A nanobody against a BolA family regulator, swap by swap

An arginine on one of the target's strands sits in a small crowd of binder side chains, among them a tyrosine, an aspartate and a tryptophan. It belongs to a BolA family transcriptional regulator from Alphaproteobacteria, and the binder is a nanobody. Every structure here, and every effect on binding, is a computer's prediction rather than a measurement.

The target, possibly one domain of the full protein: MTVKKNIEKKLNNQLQPTLLEVIDESALHAGHAHSRPEGETHFRVRVASSAFNDISRIAAHRMVHDIIKDELSGPIHALSLETIKP

The starting nanobody: QVQLVESGGGLVQAGGSLRLSCAASGNIDNIESMGWYRQTPGSQRELVATIKVIGGSFAGNTNYVDSVKGRFTISGDNAKNTVYLQMSSLKPEDTAVYYCNLDLKIEGMPSKYSYWGQGTQVTVSS

The two are predicted to dock like this:
Amino acid sequence: MTVKKNIEKKLNNQLQPTLLEVIDESALHAGHAHSRPEGETHFRVRVASSAFNDISRIAAHRMVHDIIKDELSGPIHALSLETIKP
Amino acid sequence: QVQLVESGGGLVQAGGSLRLSCAASGNIDNIESMGWYRQTPGSQRELVATIKVIGGSFAGNTNYVDSVKGRFTISGDNAKNTVYLQMSSLKPEDTAVYYCNLDLKIEGMPSKYSYWGQGTQVTVSS
Repeated sequence: MTVKKNIEKKLNNQLQPTLLEVIDESALHAGHAHSRPEGETHFRVRVASSAFNDISRIAAHRMVHDIIKDELSGPIHALSLETIKP
Repeated sequence: QVQLVESGGGLVQAGGSLRLSCAASGNIDNIESMGWYRQTPGSQRELVATIKVIGGSFAGNTNYVDSVKGRFTISGDNAKNTVYLQMSSLKPEDTAVYYCNLDLKIEGMPSKYSYWGQGTQVTVSS
């Protein structure tokens, strides 16, 4: 199972989001692969969930980090994240 | 808090040109990058072009999706905190809502705050 699919599964299960976009940006930058990590290493995530209500933006980021910490400690080198209160 | 204001979209004939603008304001001292994405109904947002910020300047690396290379150019104006997308040789396939994106570094965190504009429609007629 790909890193992208693992992230999607974990976020869907834990946050039950009303919006979830997980974009692997590594392949879109392949033209300059000599100067950047290979594979599924760069992700852009937009996630809307009521789980983010009544908490700070940084707390929402930490919540996402905790959910996908295996991927963040392993293959992921860059994560651009938008947490959205529905 | 960061605010992004896009402008410059509209209707244009195939082969024509448009310039999109995105002005950034608010707490933007830690910008890592800015860029343009586009989206059609039923799809995720697609990267179009990005530019990295180095030393507070839009002088870093640029990246483009292959389908726009040679036709689109991303640039920035440091004095106005504004990025531009110069779009030339436009095709009907370029029709989409174009979104400005800004990534801010977060001290001590592996992720970045990602901010988005409300989007501007570009429609390319045949």

Numbering runs sequentially along each chain, without an antibody scheme. That arginine is the target's R44. The nanobody's CDR3 loop pairs backbone to backbone with a target strand at L79 and L81, beside a helix bearing R57, I58, H61 and H65. Each step makes swaps in the working design, the best so far, and is compared with it. Swapped positions are always the binder's, and the residues they touch are the target's.

Would N101Q, S111M, S114W and Y115W together hurt the predicted grip? N101 and S114 hydrogen-bond to R44, S111 to H61 and H65, and Y115 to R57. Yes, they would weaken it, and they are dropped. The variant has no reliable pose. Every side chain grows, so crowding is plausible, but no single swap can be blamed.

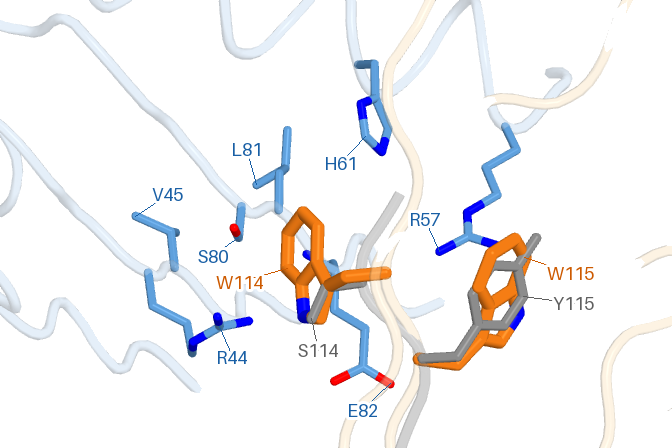
S114W and Y115W overlaid on the earlier pose near R44, R57 and L81, with old side chains gray, new ones orange and target residues blue. Throughout, dashed lines are the polar contacts of just the one model drawn; the discussion ignores those that don't recur across predictions.

Is predicted binding diminished by T50V, N101Y, D103W and S114E? T50 grazes H29, N101 and S114 hydrogen-bond to R44, and D103 forms a salt bridge with R44 and a hydrogen bond to S80. Yes, greatly, and the set is discarded. No dependable pose emerges; the larger replacements may not fit along the strands.

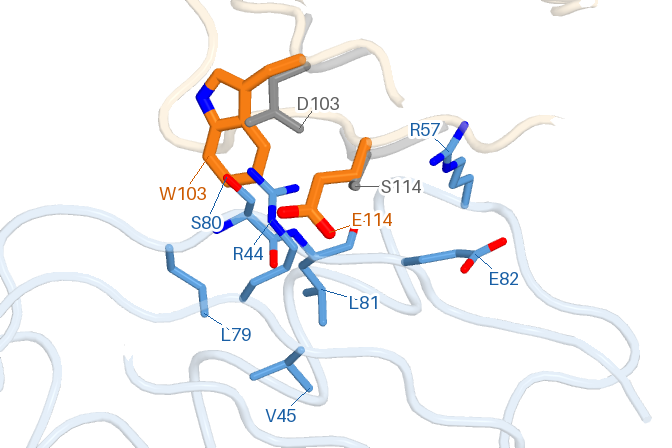
S114E and D103W overlaid on the earlier pose near R44, S80 and E82.

How is modelled binding affected by Y115W alone? The tyrosine lies against R57 and hydrogen-bonds to it. It isn't, really, so tyrosine stays. Tryptophan loses the bond but keeps the packing, suggesting that a flat ring against the arginine is enough.

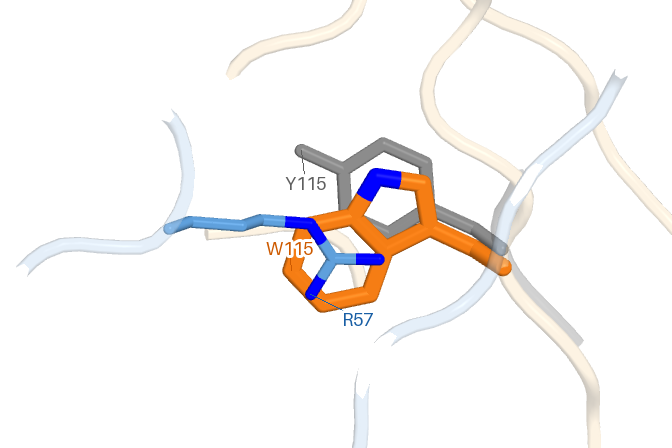
Y115W beside the target's R57.

Would D103S, Y113I, S114G and Y115F loosen the computed hold? D103 and S114 engage R44 and S80, Y113 rests on R57 and H61, and Y115 on R57. Yes, severely, and none is kept. There is no trustworthy pose to inspect, though shrinking all these side chains at once may remove too much contact.

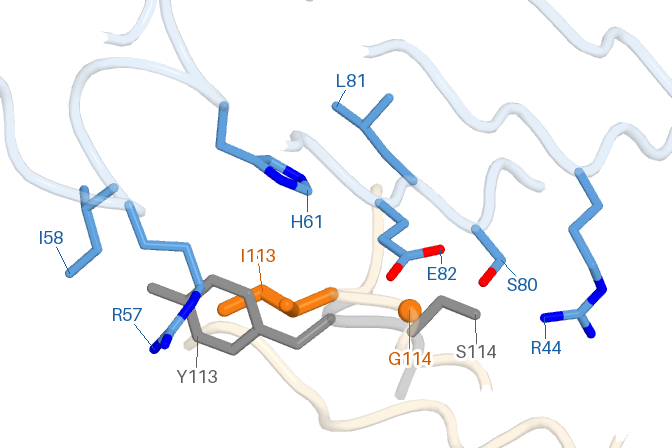
S114G and Y113I near R44, R57, H61 and L81.

Is binding expected to fall with S111T and S114P? S111 hydrogen-bonds to H61 and H65, while S114 pairs its backbone with L81. Yes, it falls, and both serines remain. The pose is uncertain. Proline lacks the backbone NH used in strand pairing, making it a suspect, but the threonine could also contribute.

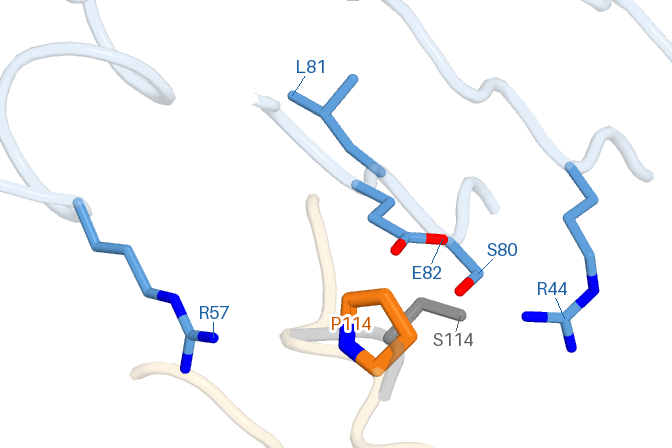
S114P near R57, S80 and L81.

What does P110K do to predicted binding? The proline rests against H65. It improves it, and the lysine joins the working design. K110 hydrogen-bonds to the backbone of L72 and I76, and its own backbone pairs with L79. Its long, positively charged side chain probably suits the carbonyl oxygens where the target's helix gives way to a loop.

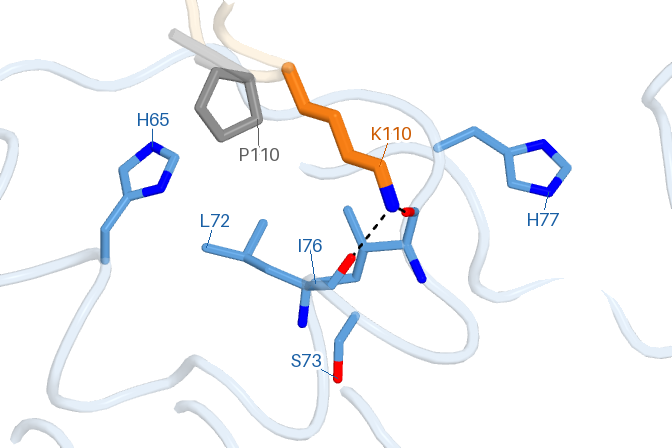
P110K near H65, L72, I76 and H77.

Would S111M, K112Y, Y113M and S114G hurt the modelled grip? S111 bonds to H61 and H65, K112 and S114 pair with the strand, and Y113 lies on R57 and H61. No, it should hold steady, and the working design is unchanged. M111 reaches L72 and L81, Y112 covers A78 and S80, and M113 adds I58, while G114 loses the bond to R44. The strand pairing survives, and gains and losses may cancel.

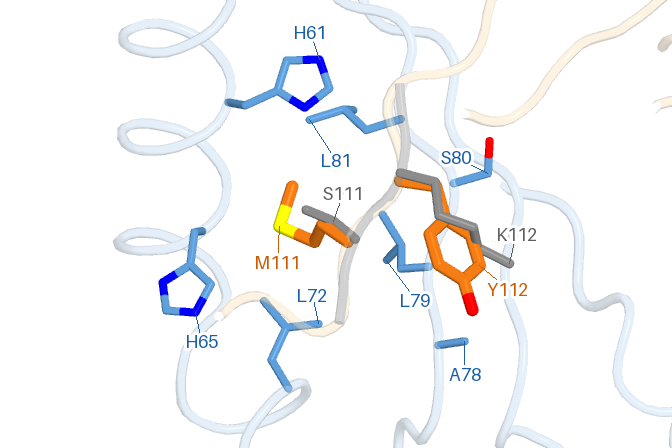
S111M and K112Y near H61, H65, L72 and S80.

Is computed binding diminished by K110F, S111K, K112H and Y113N? K110 bonds to L72 and I76, S111 to H61 and H65, K112 pairs with L79 and L81, and Y113 touches R57 and H61. Yes, sharply, so the swaps are abandoned. No convincing pose remains. Phenylalanine cannot make the lysine's side-chain bonds, but that is only one candidate cause.

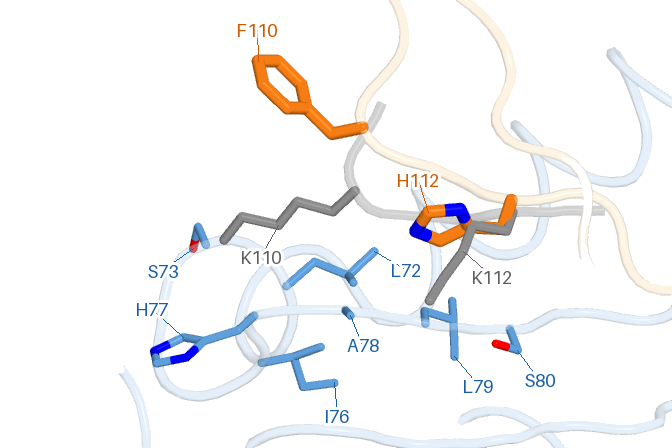
K112H and K110F overlaid on the earlier pose near L72, I76 and L79.

How does predicted binding respond to S111A? The serine hydrogen-bonds to H61 and H65 and packs against H65 and L79. Negatively, so serine stays. Alanine keeps only the L79 contact, and the binder's I106 slips off H61. In this setting the hydroxyl seems to help hold the loop against the helix.

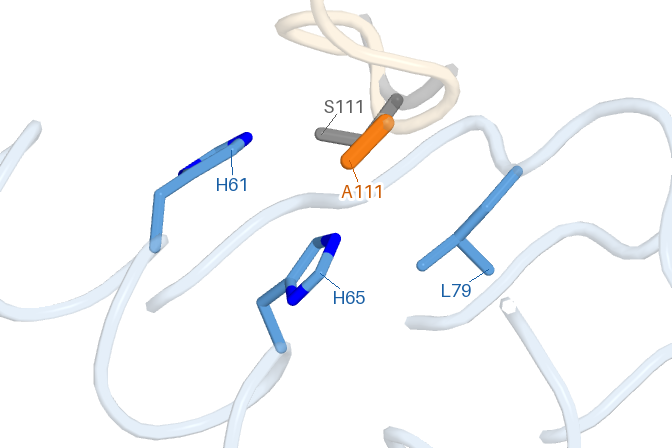
S111A beside H61, H65 and L79.

Would Y113M with Y115W weaken the expected grip? Both tyrosines lie on R57, with Y113 also touching H61 and Y115 adding a hydrogen bond. No, the pair would strengthen it, and both are carried forward. M113 touches I58 as well as R57 and H61, W115 stays on R57, and the binder's M109 gains H61 and R62. Flexible methionine may let the loop settle against the helix, though neither swap is tested alone in this background.

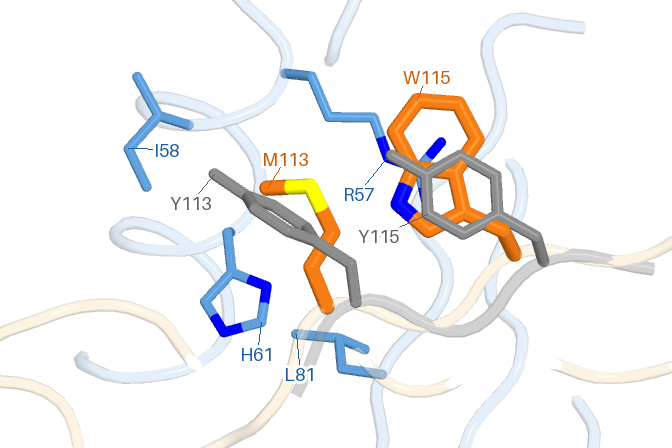
Y113M and Y115W near R57, I58 and H61.

Is modelled binding reduced by S111R and M113L? S111 still bonds to H61 and H65, and M113 spans R57, I58 and H61. Yes, heavily, and neither is adopted. Without a firm pose the cause is unclear: arginine brings bulk and positive charge toward an already basic helix, and branched leucine may fit less well than methionine.

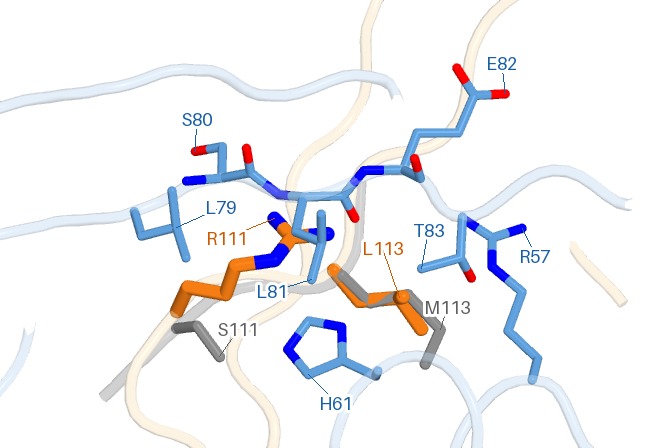
S111R and M113L overlaid on the earlier pose near R57, H61 and L81.

How is predicted binding affected by S111A in the current working design? The serine bonds to H61 and H65 and touches L79. Positively, and alanine is kept. Its backbone now hydrogen-bonds to H61, and the backbone of K110 to H65. The same swap hurt before M113 and W115 arrived, so those changes may have repositioned the loop enough for backbone bonds to replace the hydroxyl's.

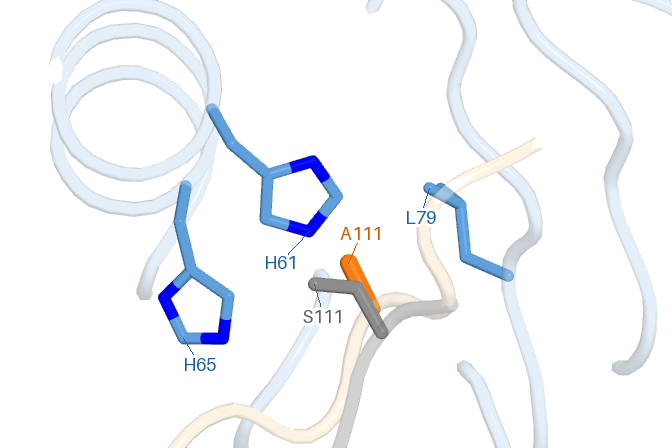
S111A with the target's H61, H65 and L79.

Would S114A hurt the computed grip? The serine's side chain bonds to R44, and its backbone to R57 and L81. No, it should stay about level, and serine remains. Alanine loses the R44 bond but keeps the backbone bonds, which appear to matter more.

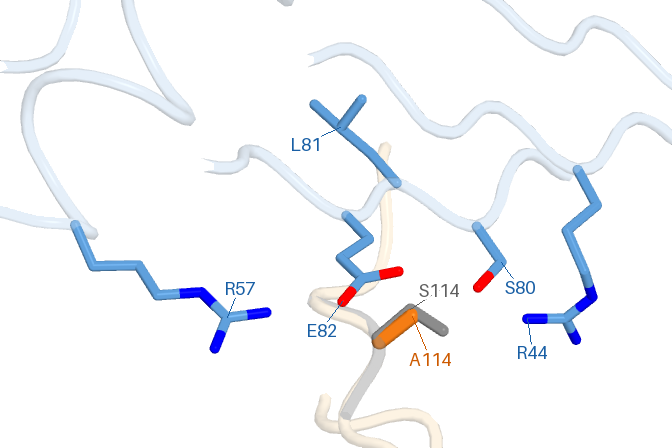
S114A near R44, R57, L81 and E82.

Is predicted binding diminished by K112Q? The lysine's backbone pairs with L79 and L81. No, it is essentially unchanged, and lysine stays. Glutamine preserves the pairing and adds a hydrogen bond to S80, perhaps worth little because water could satisfy those groups equally well.

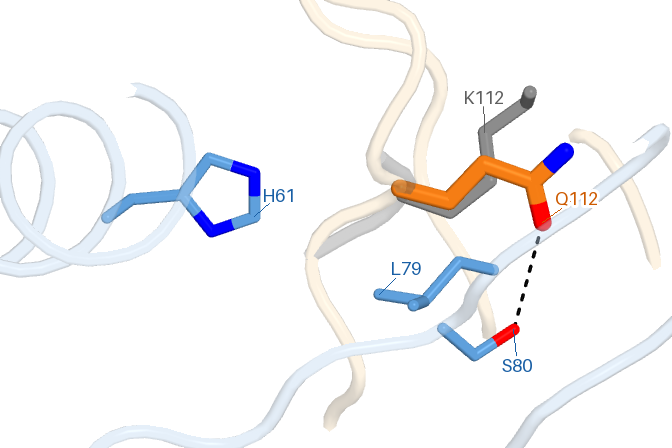
K112Q near L79 and S80.

What happens to modelled binding with I106F and K110F? I106 touches I58, while K110 bonds to H65, L72 and I76 and leans on H77. It drops steeply, and both swaps are rejected. F106 finds no stable contact, and F110 lies against L72, I76, H77 and A78 without the hydrogen bonds. Greasy contact may be a poor substitute for those bonds, though either swap could be responsible.

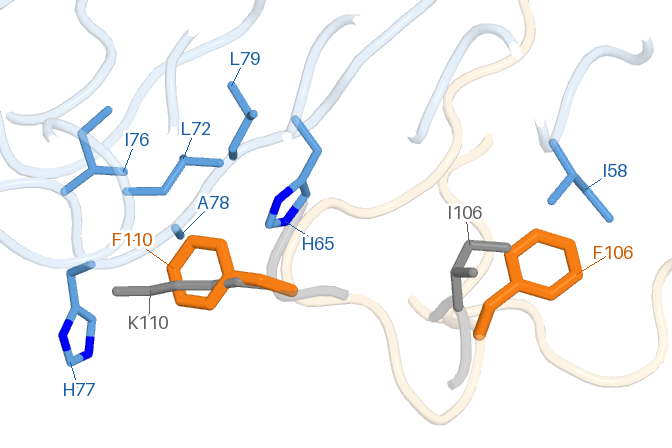
K110F and I106F near I58, L72, I76 and H77.

Would G55R, N101H, I106V and K112L weaken the predicted grip? G55 has no steady contact, N101 bonds to R44, I106 touches I58, and K112 pairs with the strand. No, they would improve it, and all are carried forward. V106 touches both I58 and H61, L112 keeps the pairing, H101 just brushes S80, and R55 has no lasting contact. The target's R44 loses its side-chain bonds, including the D103 salt bridge, but gains one from the backbone of the binder's R45. The contacts don't clearly explain the gain.

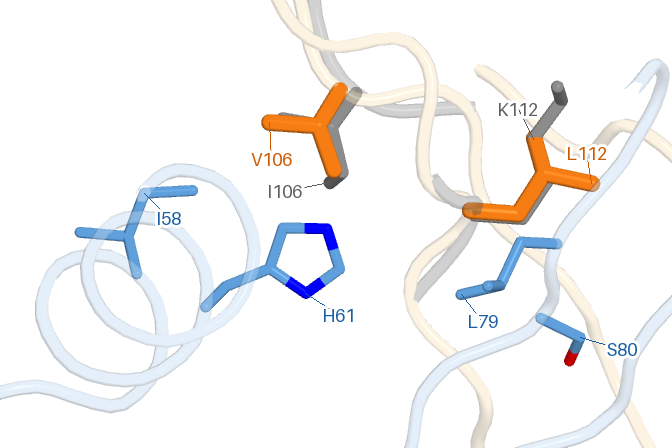
K112L and I106V near I58, H61, L79 and S80.

Is computed binding diminished by the reversal L112K? The leucine pairs with L79 and L81 through its backbone. No, it holds, and leucine stays. Lysine pairs in the same way, so the previous gain probably comes from the other swaps.

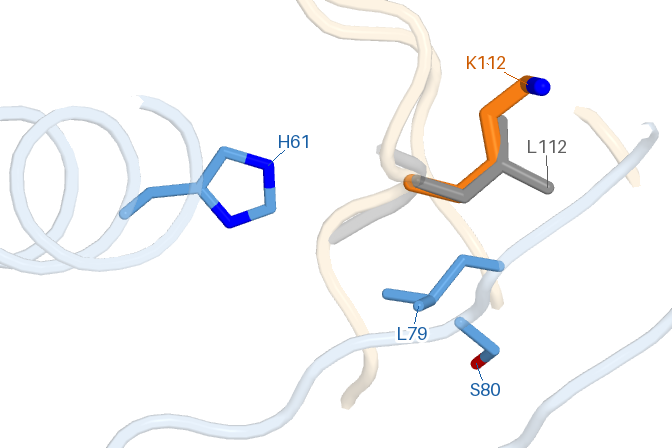
L112K near H61, L79 and S80.

How is expected binding affected by K110P and M113L? K110 bonds to H65, L72 and I76, and M113 lies across R57, I58 and H61. Very negatively, and both are dropped. Proline only rests on H65, and leucine no longer reaches I58. This undoes the earlier helpful lysine swap, which likely explains part of the loss, though leucine may share the blame.

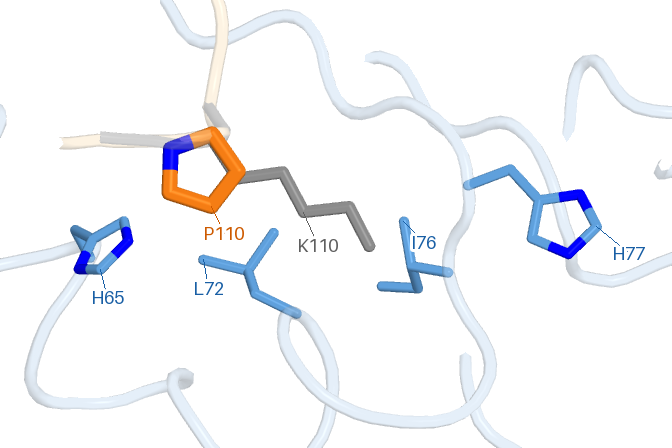
K110P near H65, L72, I76 and H77.

Would M109T hurt the predicted grip? The methionine lies along H61, R62 and H65. No, it should hold steady, and methionine remains. Threonine touches only H65 but hydrogen-bonds to it, perhaps offsetting the lost packing and the loss of K110's contacts with H65 and H77.

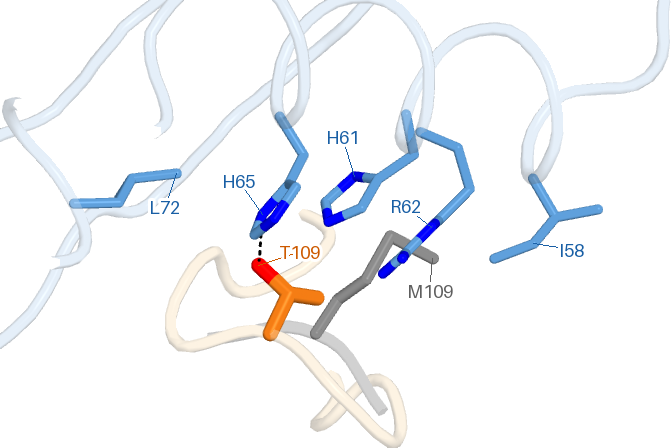
M109T near H61, R62 and H65.

The best design overall carries G55R, N101H, I106V, P110K, S111A, K112L, Y113M and Y115W. It is predicted to bind far better than the start, with a confidently modelled interface.

Its sequence: QVQLVESGGGLVQAGGSLRLSCAASGNIDNIESMGWYRQTPGSQRELVATIKVIRGSFAGNTNYVDSVKGRFTISGDNAKNTVYLQMSSLKPEDTAVYYCHLDLKVEGMKALMSWWGQGTQVTVSS

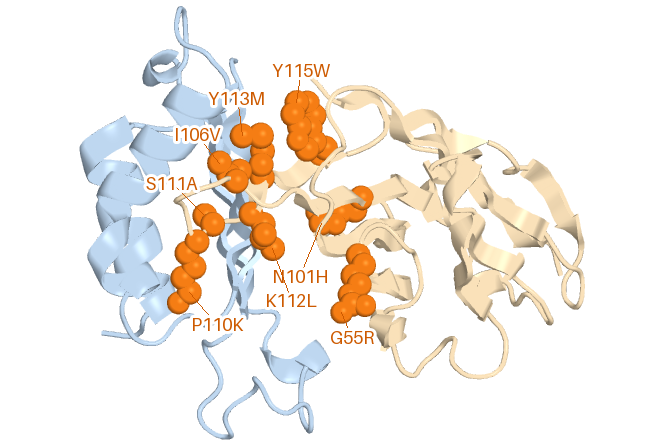
The final complex, with the target pale blue, the binder pale orange and the side chains that differ from the start as orange spheres.

The predictions favor a CDR3 that pairs with the target's L79 and L81 through the backbone of binder positions 112 and 114. Position 112 accepts varied side chains, while 114 does well with serine or alanine. The clearest side-chain preference is lysine at 110, reaching the backbone of the target's L72 and I76.

Against the helix, the favored arrangement has valine at 106 and methionine at 113 on I58 and H61, though neither is tested alone, and tyrosine or tryptophan at 115 on R57. Position 109 takes methionine or threonine, and 111 prefers alanine only once M113 and W115 are present. The binder's framework residues Y37, L47 and W116, never varied, cover the target's E25, L28, R44 and E82. A salt bridge to R44 appears dispensable.

The predictions argue against proline at 110. They also give reason to avoid phenylalanine at 110, lysine or arginine at 111, leucine at 113, and proline or large side chains at 114, although each of these fares poorly only in the company of other swaps.